The target is an antibiotic biosynthesis monooxygenase from Bacteroidota.

Target sequence: MMRKIKIAKTGLAFPILILTVQTLVSCTKPAVQMESHQKVRLAKLIIDSTQLETYQAMLKEEIEASMRLEPGVMTLYAVAEKDNPAHITILEIYASEDAYKIHLQTPHFIKYKTGTKDMVKSLELVETIPLIPDMKIK

Starting nanobody binder, numbered sequentially rather than by an antibody scheme: DVQLQASGGGSVQAGGSLRLSCVASQNLSDFYGLGWYRQVPGSQRERVALISRVGTFYAGSVEGRFTISRDNAKNSIYLQMNNLKPEDSAVYYCRAADYRDYWGQGTQVTVSS

Modelled complex:
């Protein structure tokens, strides 16, 4: 029994590139206006170590939903310190202050915030200035 | 929205004491970080004292002289400032964070020698 996955991959040959061409044209250039209004910050968290696995699962769900559903969320890149994994830093990049405000009202963010309320022992929010504004995270 | 009302600033001579207060419009348990910052004209705001569920943190220049505390029943945080020095003169701001930053309007502290 088996089988079967053959169907999906063949369809991609059709460069649905009509859409990608349309989206590529719309995705191309920021050359016209740099991201002078981007909001860039670090969120530095200390998590209850007894709840760390659960927290990480909830964070993963929130970040994946944010990156999939919100065009205004450019990056939510989370790391834990290798020798102290309850200490987590998230690099956050939003297309604008408005995009950030929208993010805070989404169901997936609210689910994360309310569900992890008792797991977060400390949160420090650090506003930052990009040193290389045109650099993208691949 | 969240309002933070700071008070308690004023003028004192070096060696004196002041107590700053900041009243939040909602329960302090809604925030993960609470603190005091200060700013001298022409400089960036600097962190003075923080309080969270992991404890307290102080800038080195104020450690041993300043004490941050909280009163959950009054939705208030405080900064007790003892042995004040002229370099402590600044506008002091309280801050609260719950993935948003909220700032009080600031209260002036002036320490004369």
């Amino acid at each position: 029994m088996m089988r079967k996955i053959k169907i999906a991959k063949t369809g991609l040959a059709f460069p649905i590139l009509i859409l990608t061409v349309q989206t590529l044209v719309s995705c191309t250039k920021p050359a016209v206006q740099m991201e002078s209004h981007q909001k860039v910050r670090l969120a530095k968290l200390i998590i209850d170590s007894t709840q760390l696995e659960t927290y990480q699962a909830m964070l993963k769900e929130e970040i994946e939903a944010s990156m999939r559903l919100e065009p205004g969320v450019m990056t939510l890149y989370a790391v834990a310190e290798k020798d102290n994994p309850a200490h987590i830093t998230i690099l956050e990049i939003y297309a604008s202050e408005d995009a950030y405000k929208i993010h805070l009202q989404t169901p997936h963010f609210i689910k994360y915030k309310t569900g992890t309320k008792d797991m977060v022992k400390s949160l420090e929010l650090v506003e930052t200035i990009p040193l290389i504004p045109d650099m993208k995270i691949k | 929205d969240v309002q933070l009302q700071a008070s308690g600033g004023g003028s004192v001579q070096a060696g004196g004491s002041l107590r700053l207060s900041c009243v939040a419009s909602q329960n302090l348990s809604d925030f993960y970080g609470l603190g005091w910052y200060r700013q001298v004209p022409g400089s960036q705001r600097e962190r003075v004292a923080l309080i969270s569920r992991v404890g307290t943190f102080y800038a080195g220049s104020v450690e041993g002289r300043f004490t941050i505390s909280r009163d959950n029943a009054k939705n208030s945080i405080y900064l007790q400032m003892n042995n004040l020095k002229p370099e402590d003169s600044a506008v002091y701001y309280c801050r609260a964070a719950d993935y948003r930053d909220y700032w009080g309007q600031g209260t002036q502290v002036t320490v004369s020698s």

All structures and effects on binding described here are computed predictions, not measurements.

## Trial 1: G33K and R53F

The starting design serves as the parent sequence, meaning the best design so far. Its G33, in CDR1, grazes target L123. Its R53, in CDR2, hydrogen-bonds to the backbone of target K117 and V120 and pairs backbone to backbone with K121. The predicted binding outlook is strongly negative, and both mutations are dropped. The variant has no reliable pose, so the cause is uncertain: lysine may crowd the space at 33, and phenylalanine cannot replace arginine's side-chain hydrogen bonds.

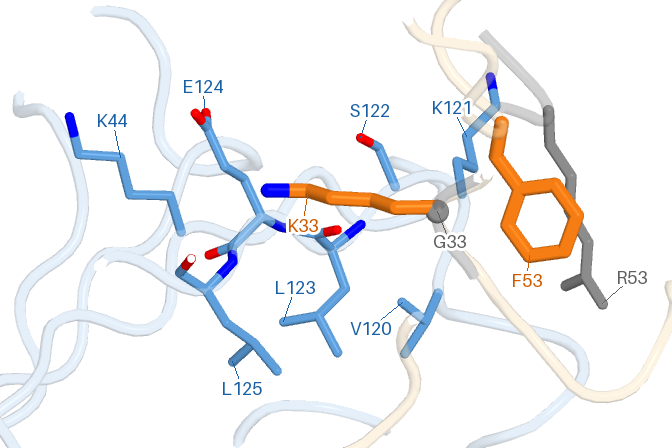
G33K and R53F overlaid on the parent pose near target V120, K121 and L123, with old side chains gray, new ones orange and target residues blue. Throughout, dashed lines are the polar contacts of just the one model drawn; the description keeps to bonds found in a majority of the models.

## Trial 2: R100K and D101E

Both mutations preserve charge in the binder's CDR3, where R100 rests on target L104 and D101 lies against target L125, near the like-charged E127. The variant is predicted to bind far more loosely than the parent sequence and is discarded. It cannot be placed confidently, which suggests that side-chain shape matters beyond charge at one or both positions.

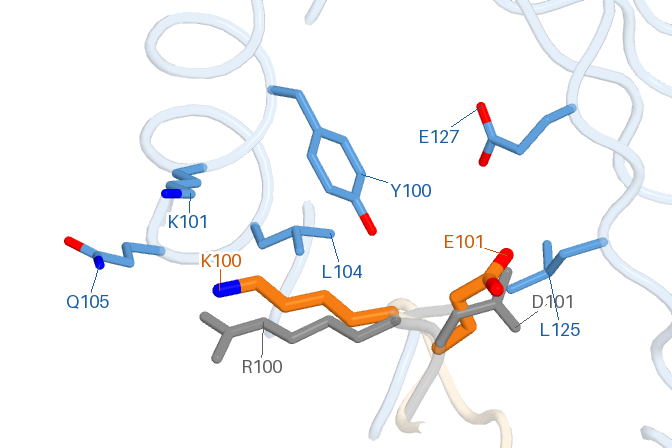
R100K and D101E overlaid on the parent pose near target L104, L125 and E127.

## Trial 3: Y99F and D101N

Binder Y99, in CDR3, sits in a pocket of target L45, F109, Y112, K113 and L123, hydrogen-bonding to Y112. Y99F removes its hydroxyl, while D101N removes the charge near target E127. I read the prediction as a loss for binding, so the parent sequence stands. No dependable pose emerges. Losing the hydroxyl's bond may outweigh any relief of repulsion, or the aspartate may itself be useful.

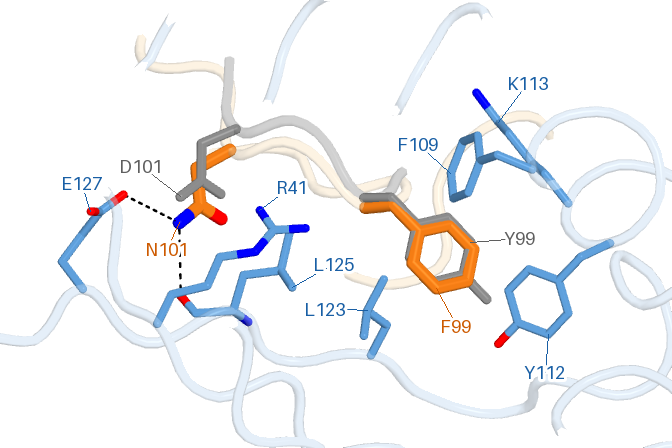
Y99F and D101N with target F109, Y112, L125 and E127.

## Trial 4: Y99W and R100Y

These mutations enlarge the binder's ring in that pocket and replace the arginine on target L104 with an aromatic residue. The computed verdict is improved binding, and both enter the parent sequence. Binder W99 loses the hydrogen bonds to target Y112 and R41, but keeps a backbone bond to target Y100 and now reaches A43. The binder's own Y100 still leans on L104. The indole probably fills this largely nonpolar pocket better, though the trial cannot divide the credit.

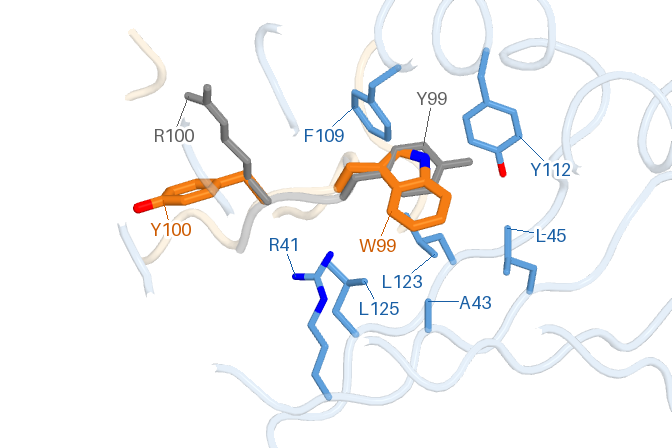
Y99W and R100Y with target A43, L45, F109 and Y112.

## Trial 5: D30E and Y100V

Binder D30, in CDR1, forms a salt bridge with target K117, and binder Y100 covers target L104. The predicted outlook is roughly neutral, and neither mutation is kept. E30 now only brushes K117, while V100 lightly touches target Y100, L104 and L125. The thinner contacts do not explain an unchanged result, but they hint that both positions have some tolerance.

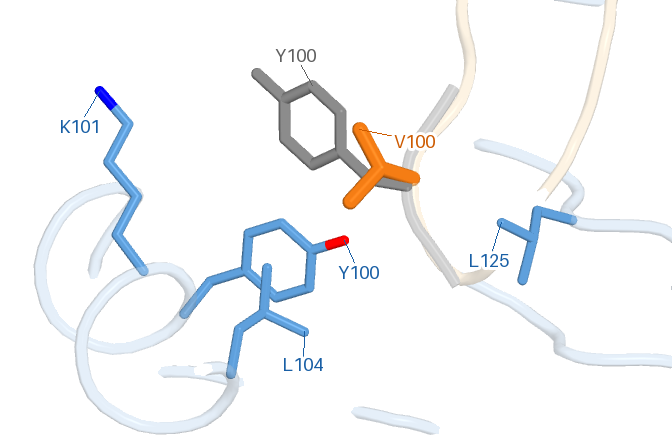
Binder Y100V beside target Y100, L104 and L125.

## Trial 6: Y32L and R53D

Binder Y32, in CDR1, lies across target K117, V120 and L123, while binder R53 donates hydrogen bonds to the nearby target backbone. The variant is expected to bind more tightly and becomes the parent sequence.

L32 keeps the contacts with V120 and L123 and adds a backbone-to-backbone hydrogen bond with L123. D53 gives up arginine's side-chain bonds but retains the backbone pairing with target K121. The smaller leucine may let the loop settle against the target strand, and an acid may suit this lysine-rich patch. Either could account for the gain.

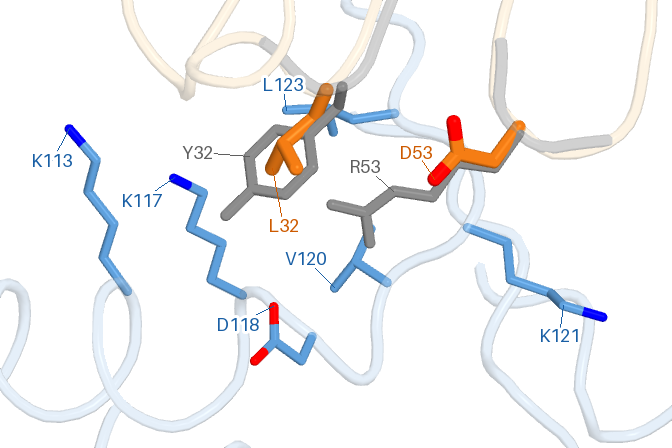
Y32L and R53D with target K117, V120, K121 and L123.

## Trial 7: S52T and A97M

Binder S52, in CDR2, hydrogen-bonds to target S122, and binder A97, in CDR3, scarcely reaches target L125. As I see it, the pair is a predicted gain for binding, and both mutations are carried forward.

T52 preserves the hydrogen bond, while M97 stretches over target E124 and L125. Binder W99 and D101 also gain contact with L125, and framework Q44 meets target I129. Methionine plausibly fills space that alanine leaves empty, although threonine's branched side chain could also help by steadying CDR2.

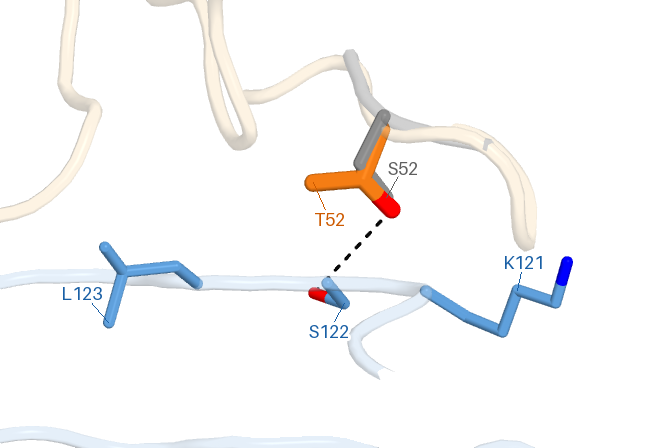
S52T beside target K121, S122 and L123.

## Trial 8: L32G and D98A

Both mutations trim binder side chains: L32 sits on target V120 and L123, and D98, in CDR3, forms a salt bridge with target K113. The modelled verdict is greatly reduced binding, and the parent sequence stays. G32 keeps the backbone bond to L123 but loses the packing, and A98 only skims K113. The bond from binder T52 to target S122 also disappears. Removing a nonpolar contact and a charge pair together probably loosens neighbouring contacts too.

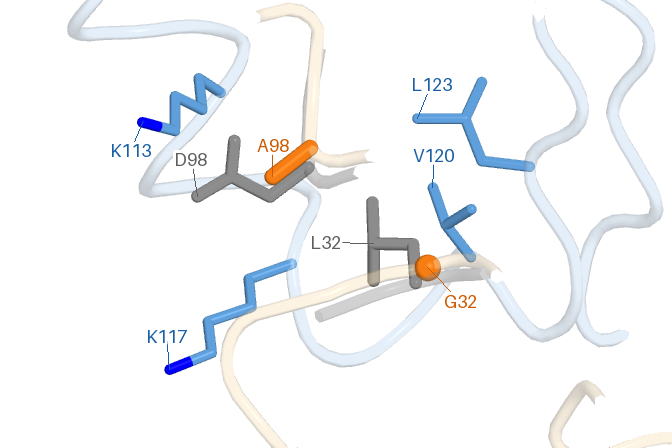
L32G and D98A with target K113, V120 and L123.

## Trial 9: L50E and D98N

Binder L50, in CDR2, rests against target E124, and binder D98 pairs with target K113. The computed outlook is sharply negative, so neither mutation is retained. E50 finds no stable partner, N98 hardly touches K113, and binder L32 loses its backbone bond to target L123. The likely trouble is electrostatic, since one mutation puts an acid beside an acid and the other removes a lysine's countercharge.

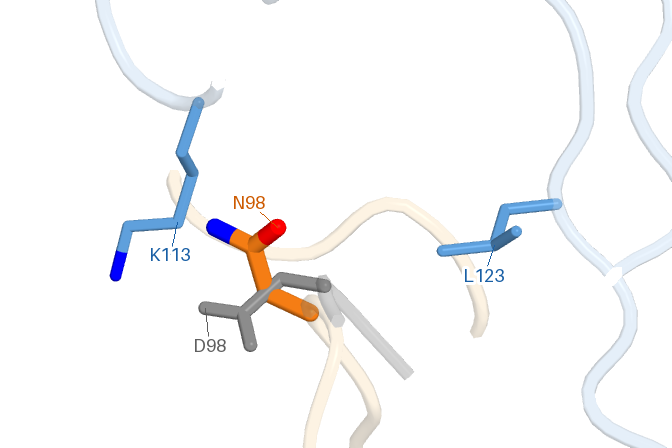
D98N with target K113 and L123.

## Trial 10: S29R and Y100R

Binder S29, in CDR1, just reaches target K117. In the current parent sequence, binder Y100 contacts target L104 and K113 and hydrogen-bonds to the L104 backbone. The variant is predicted to be a much looser binder and is set aside. R29 remains marginal, while R100 keeps touching L104 but loses the hydrogen bond and brings positive charge close to K113. Repulsion from this lysine-bearing helix is a reasonable explanation, and either arginine could contribute.

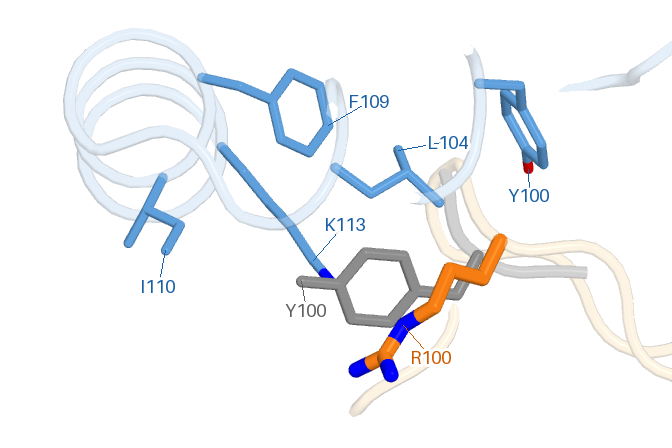
Binder Y100R with target L104, F109, I110 and K113.

## Trial 11: L32Y and W99Y

Two starting tyrosines return to the binder, replacing the leucine on target V120 and L123 and the tryptophan in the pocket. To my eye, the prediction is a loss for binding, and the parent sequence is unchanged. Y32 adds contact with target K117 and keeps the backbone bond to L123, so that bond does not require leucine. Y99 hydrogen-bonds to target Y112 and T116 but no longer reaches A43 or L125. Filling the pocket may matter more than adding polar bonds, though Y32 may share the cost.

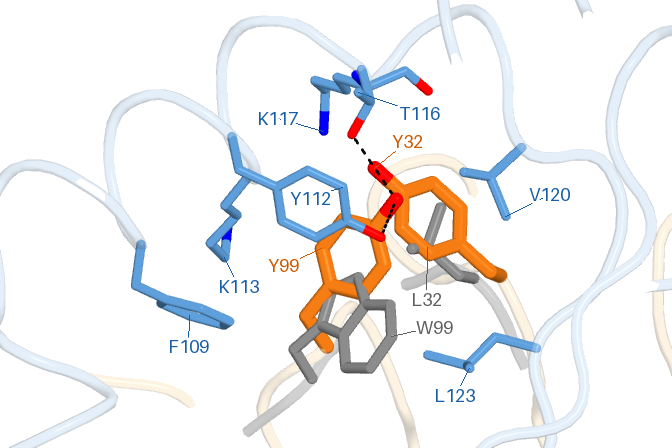
L32Y and W99Y with target Y112, T116, K117 and L123.

## Trial 12: L32I and D98N

L32I shifts the branch point of the binder side chain lying on target V120 and L123, and D98N neutralizes the partner of target K113. The predicted verdict is much weaker binding, and both are dropped. There is no trustworthy pose to inspect. D98N also features in trial 9, which casts suspicion on the lost salt bridge without clearing isoleucine.

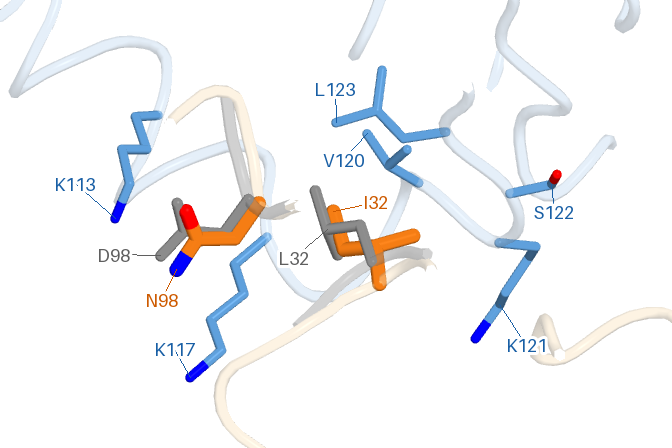
L32I and D98N with target K113, V120 and L123.

## Trial 13: L32Y and D101I

Binder L32 holds target V120 and L123, while binder D101 touches target L125 close to E127. The modelled outlook is decidedly negative, a large loss that leaves the parent sequence in place. Y32 reaches target K117, but here the backbone bond to L123 goes, as does binder D30's salt bridge. I101 makes only glancing contact with L125 and E127. Despite small gains elsewhere, the binder seems to shift into a poorer fit.

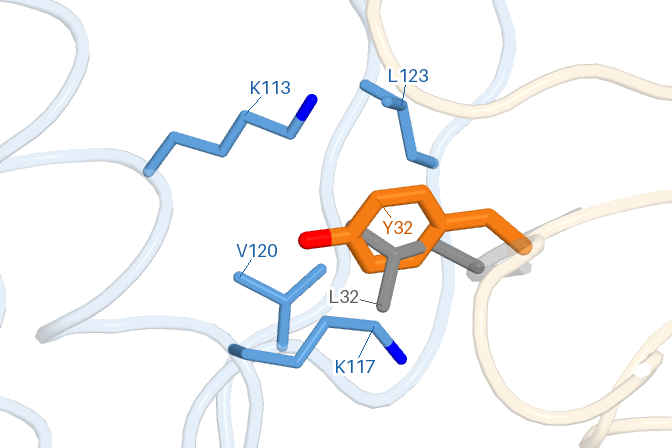
L32Y with target K117, V120 and L123.

## Trial 14: T52V and D101E

T52V puts a methyl in place of the binder hydroxyl beside target S122, and D101E lengthens the acid on target L125. The variant is expected to bind far less tightly than the parent sequence and is not kept. V52 still touches S122 but loses its hydrogen bond. E101 gains salt bridges to target K39 and R41 while staying near E127, and binder W99 loses contact with target K113. The new bridges may draw CDR3 out of position, or simply fail to repay the missing hydrogen bond.

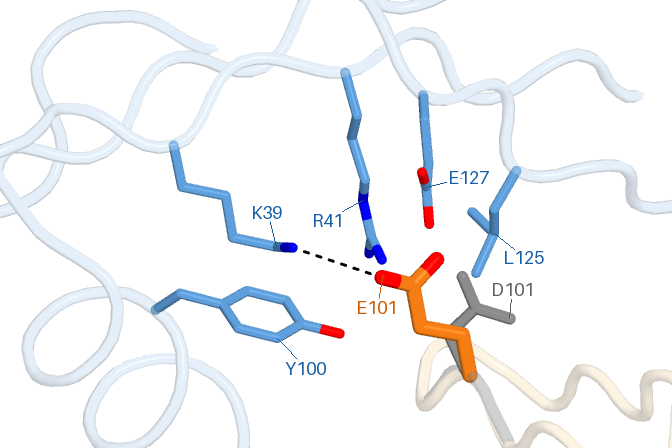
D101E near target K39, R41 and E127, with the parent binder overlaid on the new pose.

## Trial 15: L32F and T52L

Both mutations add binder bulk along one target segment, where L32 meets V120 and L123 and T52 bonds to S122. I take the prediction as a large loss for binding, so both are rejected. F32 keeps its nonpolar contacts, but L52 moves to target E124. The backbone bonds to target L123 and K121 vanish, along with the S122 bond and binder D30's salt bridge. The larger side chains probably push the two backbones apart.

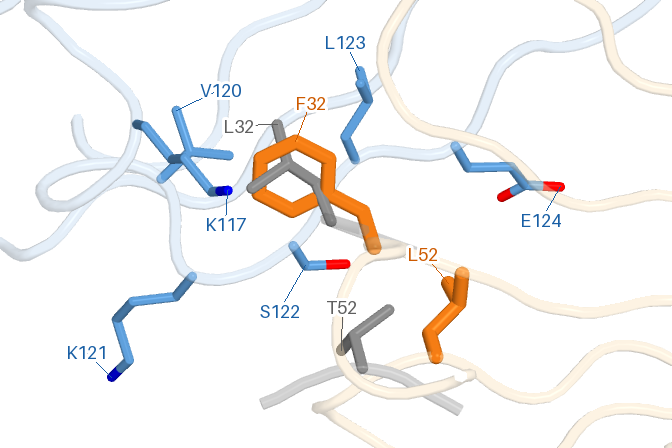
L32F and T52L along target V120 to E124.

## Trial 16: S29Y and R95N

Binder S29 only skirts target K117. Binder R95, in CDR3, lies on target L125, hydrogen-bonds to its backbone and forms a salt bridge with E127. The computed verdict is severely reduced binding, and the parent sequence holds. No confident placement results. Asparagine lacks arginine's reach and charge, making R95N the likelier cause, although it is not tested alone.

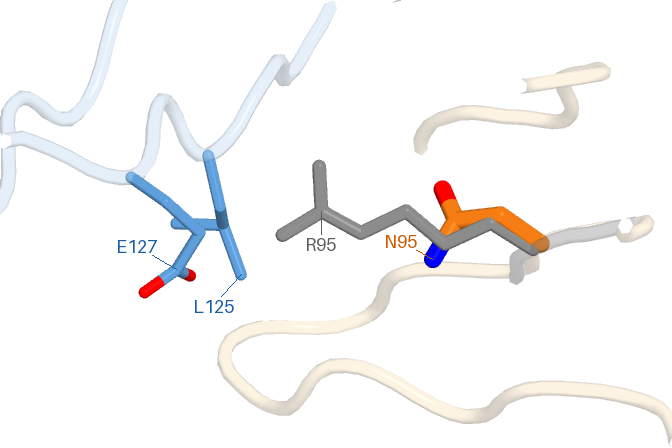
R95N overlaid on the parent pose near target L125 and E127.

## Trial 17: W99F and D101R

W99F shrinks the binder ring that spans the target pocket from A43 to Y112, and D101R reverses the charge beside target L125 and E127. The predicted outlook is strongly negative, and neither mutation is adopted. Without a reliable pose, the reasons are tentative. Phenylalanine may underfill the pocket, and arginine, though complementary to E127, could be repelled by target K39 and R41.

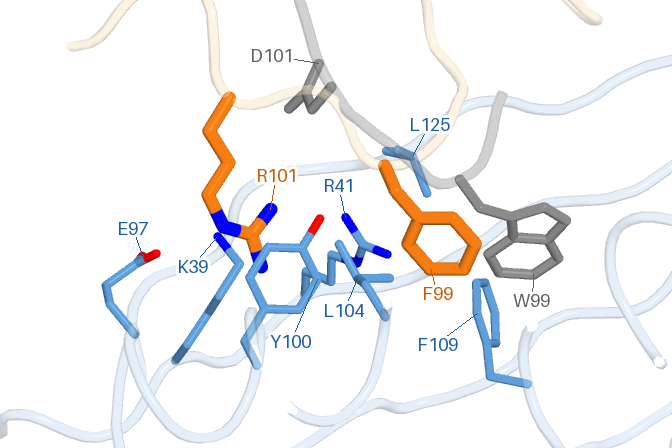
W99F and D101R overlaid on the parent pose near target K39, R41, F109 and L125.

## What the predictions favor

The best design is the one from trial 7, carrying Y32L, S52T, R53D, A97M, Y99W and R100Y. It is predicted to bind far better than the starting nanobody.

Final sequence: DVQLQASGGGSVQAGGSLRLSCVASQNLSDFLGLGWYRQVPGSQRERVALITDVGTFYAGSVEGRFTISRDNAKNSIYLQMNNLKPEDSAVYYCRAMDWYDYWGQGTQVTVSS

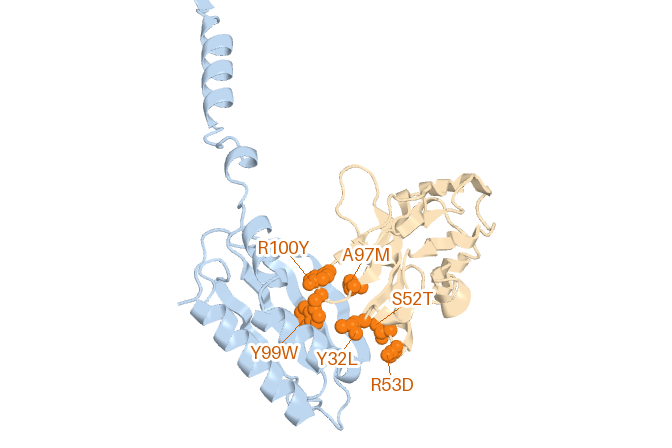
The final complex, with the target pale blue, the binder pale orange and side chains that differ from the start shown as orange spheres.

Because mutations always come in pairs here, preferences at single positions are inferences. The predictions favor a large aromatic anchor at binder position 99, with tryptophan filling the target pocket around A43, L45, F109 and Y112. Next to it, they favor an uncharged residue at binder position 100, against target L104.

Along the target's K121 to L125 strand, they favor a close fit. Binder L32 and D53 pair with the backbone, T52 offers a small hydroxyl-bearing side chain to S122, and L50 and M97 supply nonpolar contact around E124 and L125. Complementary charges surround this core: binder D98 and D30 face target K113 and K117, while binder R47 and R95 face target E124 and E127.

The predictions argue against stripping or enlarging the side chain at binder position 32, losing the hydroxyl at 52, neutralizing 95 or 98, placing an acid at 50, or adding positive charge near the target's helix lysines. They also favor keeping binder D101 despite its acidic neighbour, since every variant that replaces it is predicted to bind worse.